An arginine on an exposed β-strand lay at the centre of the site on the target, a GTPase HflX N-terminal domain-containing protein from Actinomycetes. Its backbone paired with a 69-residue minibinder, while two of the binder's own arginines stood close to its positive charge. All structures and effects described here came from computation rather than experiment.

Target sequence: MANVIHGANVVVAGLFSARRKDHVEAMDELEAEVTRLGGLVTARFVQRRGVSGKGRVRGGAENMDRPYSSRTLMSTGKIREIADACVRTDATAVVFHNDLTDRQRRALSEIFGSAVLSIRELKEERRANG

Starting binder sequence: DLVERIEKIAEEVRQDGKNIKIELEKRKNGVFVRAYDADDPYESSSMLVLNKSSDEEIREIAKSLYDSN

Co-folded model of the target and the binder:
Amino acid sequence: MANVIHGANVVVAGLFSARRKDHVEAMDELEAEVTRLGGLVTARFVQRRGVSGKGRVRGGAENMDRPYSSRTLMSTGKIREIADACVRTDATAVVFHNDLTDRQRRALSEIFGSAVLSIRELKEERRANG
Amino acid sequence: DLVERIEKIAEEVRQDGKNIKIELEKRKNGVFVRAYDADDPYESSSMLVLNKSSDEEIREIAKSLYDSN
Repeated sequence: MANVIHGANVVVAGLFSARRKDHVEAMDELEAEVTRLGGLVTARFVQRRGVSGKGRVRGGAENMDRPYSSRTLMSTGKIREIADACVRTDATAVVFHNDLTDRQRRALSEIFGSAVLSIRELKEERRANG
Repeated sequence: DLVERIEKIAEEVRQDGKNIKIELEKRKNGVFVRAYDADDPYESSSMLVLNKSSDEEIREIAKSLYDSN
């Protein structure tokens, strides 16, 4: 697992609350971490929560502020985009800004056909080796 | 010039009826191409076009970015 990133094409993704103003900085950090570990970021996907749900009369189609999916974190459409990018760029890993539950990790790994990690896992592995 | 090639190809595959914007960022390995809906700019998709990418590869990436939005 430690070298899943080294020499790999990597897709990065993040889901952010619409009220969070630091999403650009958070994604920059994620890309920098992947690059430092020897990966090449070949695609990046950002999805914002709450703006779409509040951008129409009282929350659009669903009228809800819940996560897009408890199984996959992000919306079905965004997940399909990520999967397509993995195929197109021959990515072997997808790294998320968000912490992932075991359920989410398993579902996403199956969908993408790749390793699925969070930035926390990358940072925790470094501390364990230090 | 890779930027000019990407811009030309993106215009060729541009989908009418959508307000999708394309932004290019030069990097050492190529050009990072960011696409987003100008009417909802809080979400975006980005793909790296490599320095060695063929026009066909660039076209596929551009189509993917438009289809994603």

That arginine was target R44. Along the binder's third strand, S44, S46 and L48 formed backbone hydrogen bonds with target V46, R44 and T42, respectively, while S45 and M47 faced the target's helical surface from K78 to R88. Each step was made on the working design, the best sequence up to that point, and compared with it.

## Step 1: L48→T

L48→T was a large predicted regression from the working design. The binder's leucine had rested against target L40 and T42, and with threonine the binder could not be placed reliably. The shorter, polar, β-branched side chain probably covered this patch poorly. Leucine was retained.

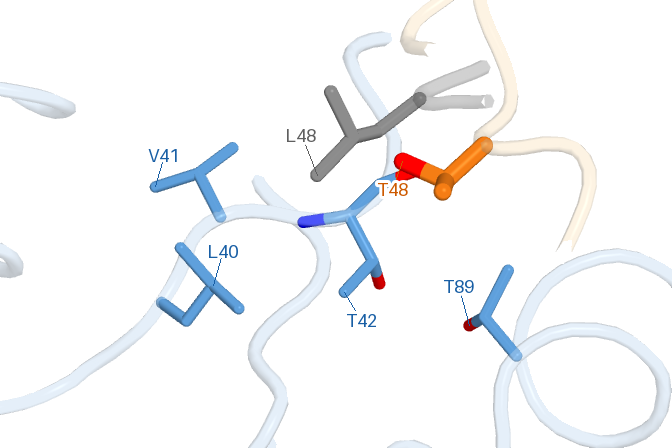
Binder L48→T beside target L40, V41, T42 and T89, with the old side chain gray, the new one orange and target residues blue. Dashes in these pictures mark polar contacts in a single prediction; the discussion ignores those that don't recur across predictions.

## Step 2: L48→F

When it came to L48→F, predicted binding got much worse. No dependable arrangement of the complex emerged, and the substitution was dropped. Greasiness alone seemed insufficient next to target L40 and T42, where a rigid ring may not have fitted the space leucine occupied.

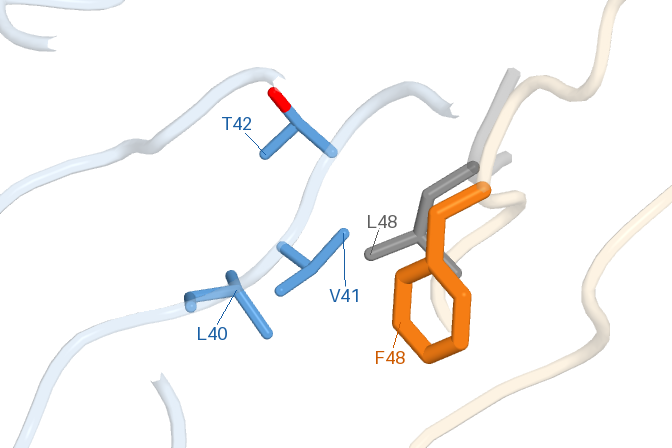
Binder L48→F with target L40, V41 and T42.

## Step 3: R27→K + E60→M

Once R27→K + E60→M was introduced, modelled binding weakened. On the binder's first strand, lysine preserved the salt bridge to target E31 and no longer sat close to target R44. Position 60, in the second helix, only grazed target R88 before and after. Binder N29 lost its contact with target L40, but the cost could not be assigned to either substitution, and neither was kept.

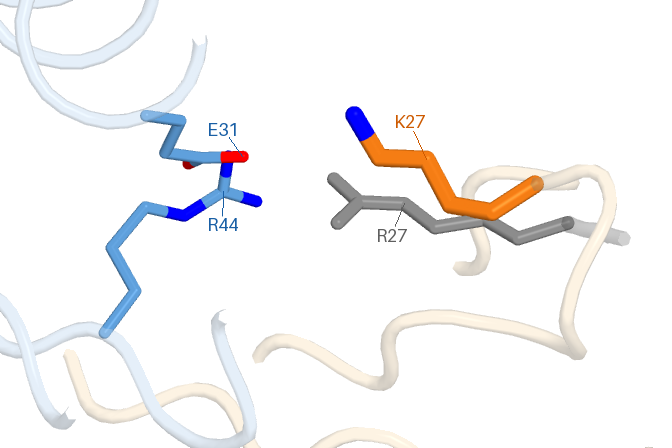
Binder R27→K with target E31 and R44.

## Step 4: D40→M + L48→K

The D40→M + L48→K variant was predicted to engage the target about as strongly as the working design did. Binder K48 gave up target L40 but still lay against T42 and paired with its backbone. It also formed a salt bridge with target E31 and a hydrogen bond to the backbone of V41. Binder loop position 40 made no lasting contact in either form.

Elsewhere, binder E25 gained a salt bridge to target R44, while binder N29 and Y42 parted from target L40 and R48. New polar contacts may have offset the lost packing. The working design was left unchanged.

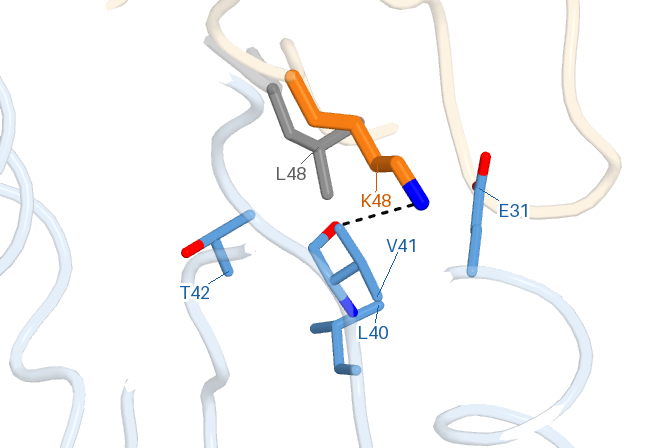
Binder L48→K with target E31, L40, V41 and T42.

## Step 5: S45→Y

Owing to S45→Y, the modelled complex weakened sharply. The binder's serine had sat against target F45 and hydrogen-bonded to K78 and E81. Tyrosine kept only the F45 contact, probably because its ring carried the hydroxyl too far out for the junction between the target's strand and helix. Serine stayed.

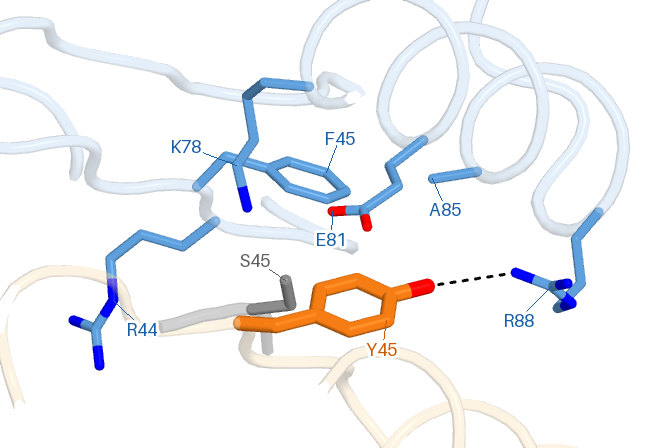
Binder S45→Y among target residues including F45, K78 and E81.

## Step 6: L48→V

L48→V registered as a computed regression and was discarded. Valine held the backbone hydrogen bond and side-chain contact with target T42 but no longer reached L40. Binder F32, D40 and Y42 gained contacts with target T42, R48 and H23, respectively, without making up the difference. This suggested that reach mattered at binder position 48.

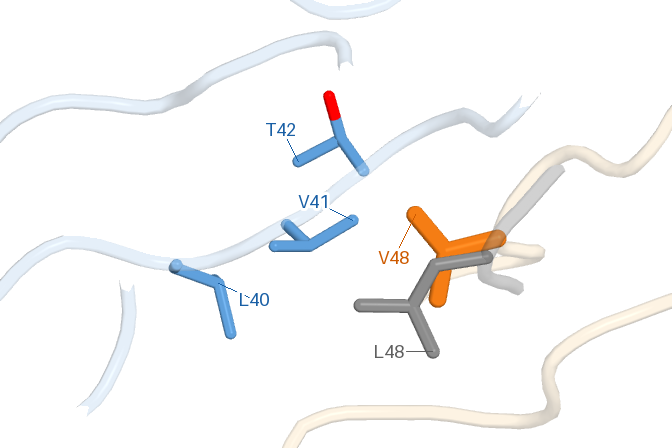
Binder L48→V with target L40, V41 and T42.

## Step 7: S45→E + S46→Y

As for S45→E + S46→Y, predicted binding got far worse. Both serines belonged to the middle of the binder's pairing strand, and without them its placement became uncertain. Glutamate may have been repelled by target E81, or tyrosine may have crowded target R44. The two effects were not separated, and both serines were retained.

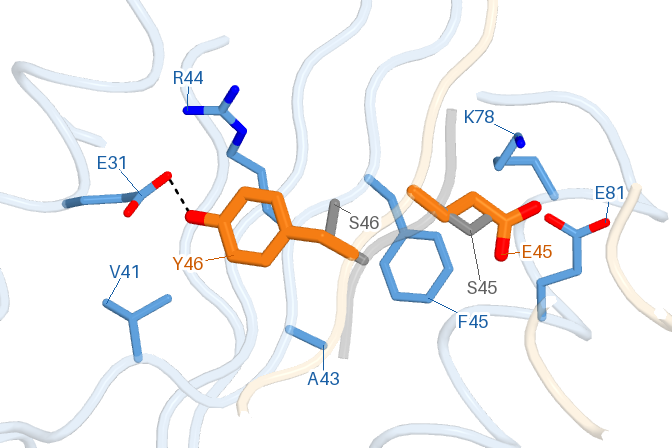
Binder S45→E + S46→Y among target residues including R44, F45, K78 and E81.

## Step 8: I61→K

When I61→K was introduced, computed binding weakened. Isoleucine, in the binder's second helix, had lightly brushed target R88, whereas lysine brushed T89. Binder F32 gained contact with target T42, but binder S45 lost its hydrogen bond to target E81 and binder N29 left target L40. A positive charge near R88 may have shifted the whole binder. Isoleucine was kept.

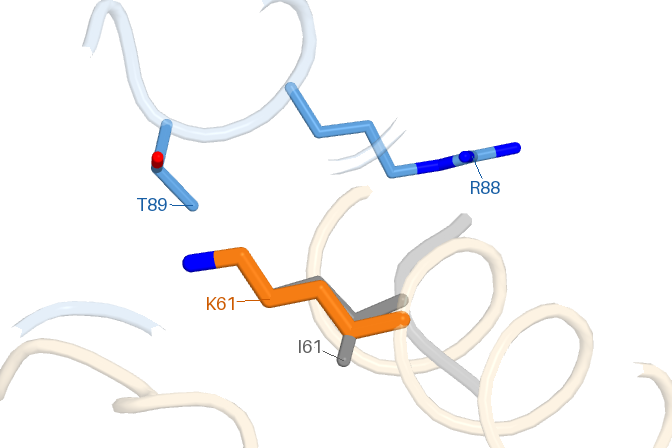
Binder I61→K with target R88 and T89.

## Step 9: F32→M + Y42→G

The F32→M + Y42→G variant engaged the target more strongly in the prediction and became the working design. On the binder's second strand, F32 had leaned on target A43 and R44, whereas methionine only skimmed E31, V41 and R44. Binder loop residue Y42 had rested on target R48, and glycine made only marginal contact with H23, V46 and R48.

These lighter contacts did not explain the gain. Removing one or both rings may have let the paired strands settle together, but neither substitution was tested alone.

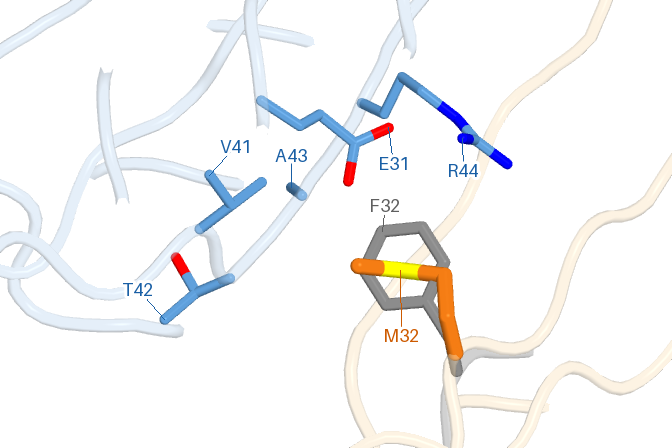
Binder F32→M with target E31, V41, T42, A43 and R44.

## Step 10: E43→D + L48→D

E43→D + L48→D marked a steep predicted regression, with no credible docked arrangement, and was set aside. In the working design, binder loop residue E43 touched target Q47 and formed a salt bridge with K78, which the shorter aspartate might not have reached. At binder position 48, aspartate would have placed a short, charged group against nonpolar target L40 and near acidic E31.

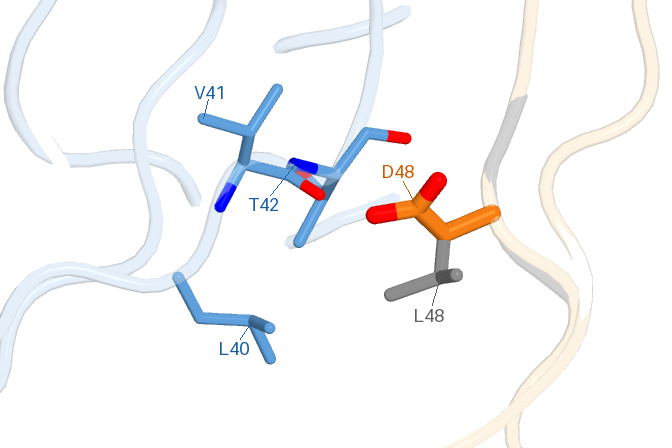
Binder L48→D, laid onto the earlier design's pose, with target L40, V41 and T42.

## Step 11: R27→D + S68→D

In the case of R27→D + S68→D, modelled binding got much worse, and the binder found no well-defined position. Binder R27 had formed a salt bridge with target E31, and S68, in the second helix, had lain against target E81. Each aspartate would therefore have faced a glutamate, making repulsion a plausible cause at either site. Neither was adopted.

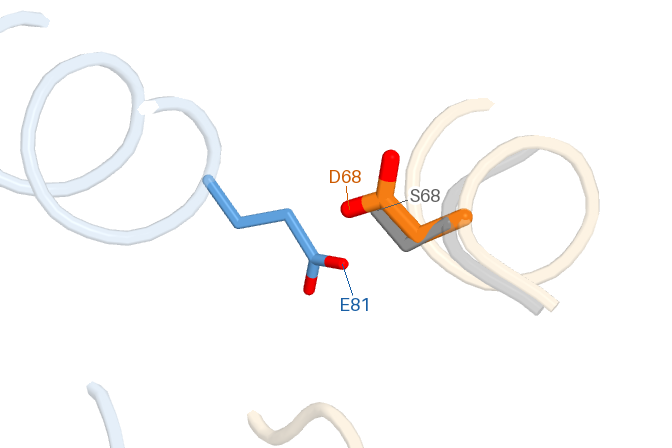
Binder S68→D, laid onto the earlier design's pose, with target E81.

## Step 12: R34→F + S45→W

With R34→F + S45→W introduced, predicted binding fell greatly, and the pair was rejected. Phenylalanine removed a positive charge from the binder's second strand near target R44 but made no stable contact itself. Tryptophan still met target F45 but lacked serine's hydrogen bond to E81. Binder E43 also lost target K78, and the side chain of binder S46 drew away from target R44. Given the earlier tyrosine result, bulk at position 45 was the likelier cause.

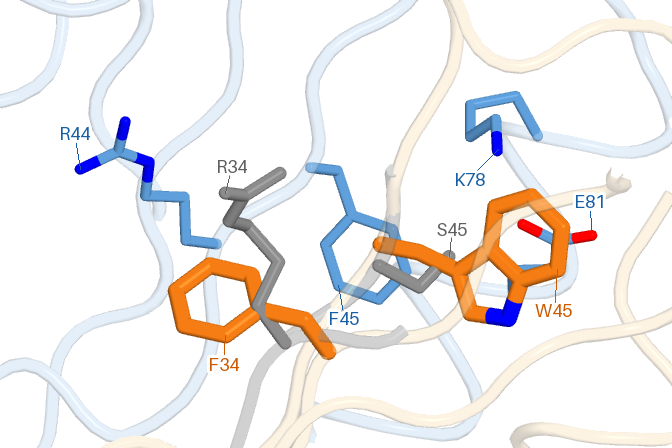
Binder R34→F + S45→W with target R44, F45, K78 and E81.

## Step 13: S44→V + S64→N

The S44→V + S64→N variant was computed to engage the target far less strongly and was not kept. Binder S44 had paired with the backbone of target V46, and helical S64 had just reached target R88. The variant yielded no trustworthy complex. Valine ordinarily suits strands and can make the same backbone bond, so the old contacts gave no clear explanation, although both replacements added bulk.

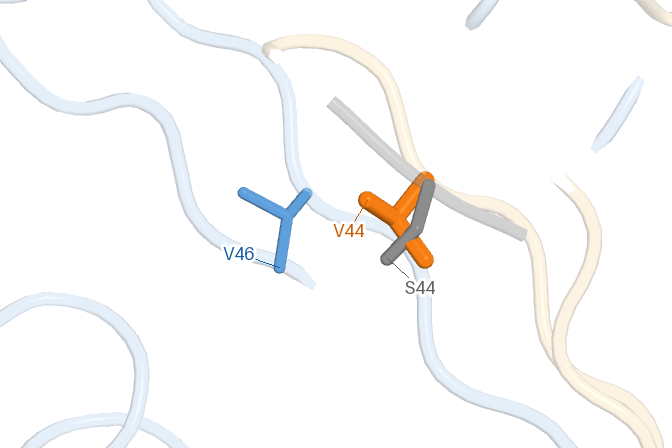
Binder S44→V with target V46.

## Step 14: R27→K + S46→N

As a result of R27→K + S46→N, the predicted complex weakened markedly, and both were dropped. Lysine maintained the salt bridge to target E31, and asparagine kept serine's contacts with target R44 while adding hydrogen bonds to its backbone and side chain. Binder R34 moved away from target R44, and binder E43 no longer lay against target K78.

The contacts did not account for so large a loss. R27→K had also featured in an unfavorable pair in step 3, but was not isolated in either case.

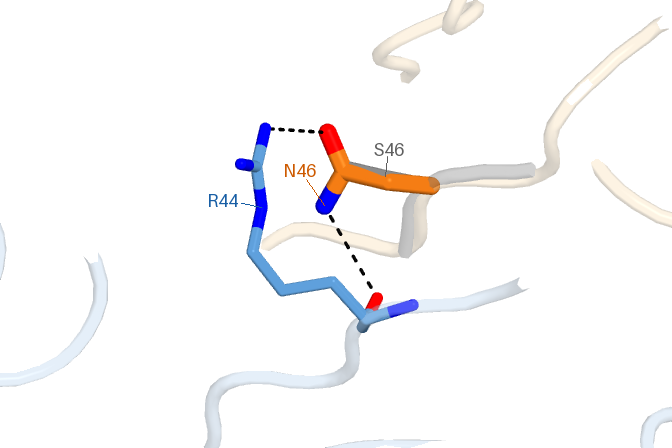
Binder S46→N with target R44.

## Step 15: N29→H + D39→A

N29→H + D39→A was a predicted improvement on the working design, and both loop substitutions were carried forward. Histidine lay against target L40 as asparagine had, and binder position 39 had no persistent target contact either way. The ring may have covered L40 better, or alanine may have helped the binder's own loop, but the contacts left the cause open.

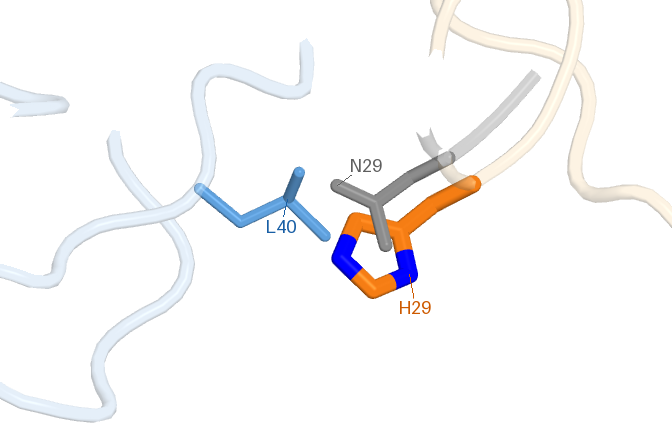
Binder N29→H with target L40.

## Step 16: M47→I

When it came to M47→I, computed binding got better, and isoleucine joined the working design. Methionine had extended from the binder's third strand to target A85 and R88. Isoleucine made only glancing contact with target T42, A43, R88 and T89, and binder M32 lost its contact with target V41. With no added packing to explain the gain, the preference of β-branched residues for strands was a possible reason.

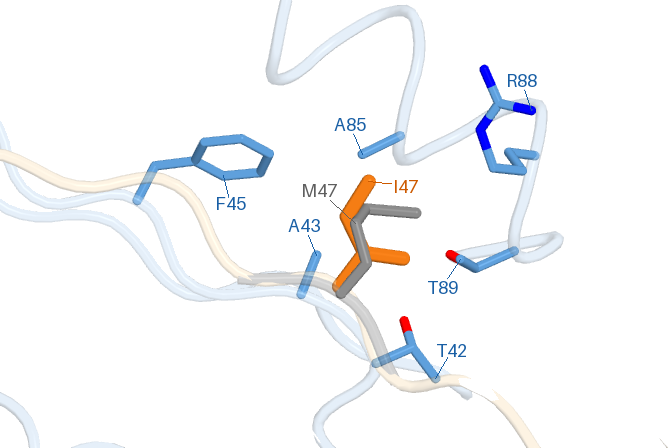
Binder M47→I with target T42, A43, F45, A85, R88 and T89.

## Step 17: S64→A + N69→H

After S64→A + N69→H was introduced, predicted binding stayed about the same. Binder position 64 remained at the fringe of target R88, and the terminal residue 69 found no consistent partner. Binder E43 exchanged a hydrogen bond to the backbone of target R48 for a salt bridge with K78. The hydroxyl of binder S64 appeared dispensable, but the pair was not carried forward.

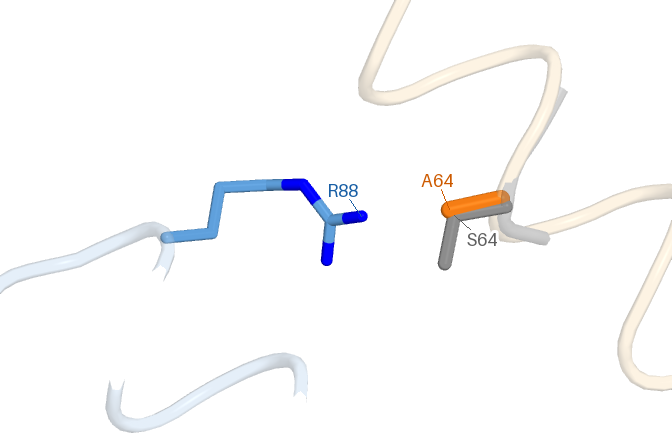
Binder S64→A with target R88.

## The final design and the target's preferences

The best design overall was the one from step 16, carrying N29→H + F32→M + D39→A + Y42→G + M47→I. It was predicted to bind far better than the starting design, and its interface was modelled with confidence.

Final binder sequence: DLVERIEKIAEEVRQDGKNIKIELEKRKHGVMVRAYDAADPGESSSILVLNKSSDEEIREIAKSLYDSN

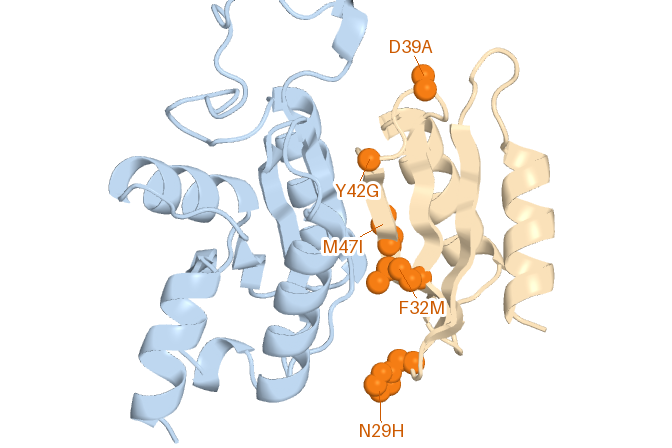
The whole final complex, with the target pale blue, the binder pale orange and side chains that differ from the start as orange spheres.

The predictions favored a binder strand whose positions 44, 46 and 48 paired with the backbone of target V46, R44 and T42. Small serines were preferred at binder positions 44 to 46, most clearly at 45, where the hydroxyl reached target K78 and E81 beside F45. Position 48 suited an aliphatic side chain with some reach: leucine covered target L40 and T42, and lysine was tolerated in a paired substitution. Isoleucine was preferred to methionine at 47.

Around that strand, the favored binder set R27 against target E31, H29 against target L40, nonpolar I61 against target R88 and neutral S68 against target E81, with E43 beside target Q47 and R48. The gains from F32→M + Y42→G and N29→H + D39→A were established only as pairs.

The predictions argued against aromatic residues at binder position 45, short or aromatic ones at 48, and lysine at 61. Less directly, they disfavored larger residues at 44 and 46 and acidic groups facing target E31 or E81. At this site, added contacts alone were a poor guide to stronger predicted binding.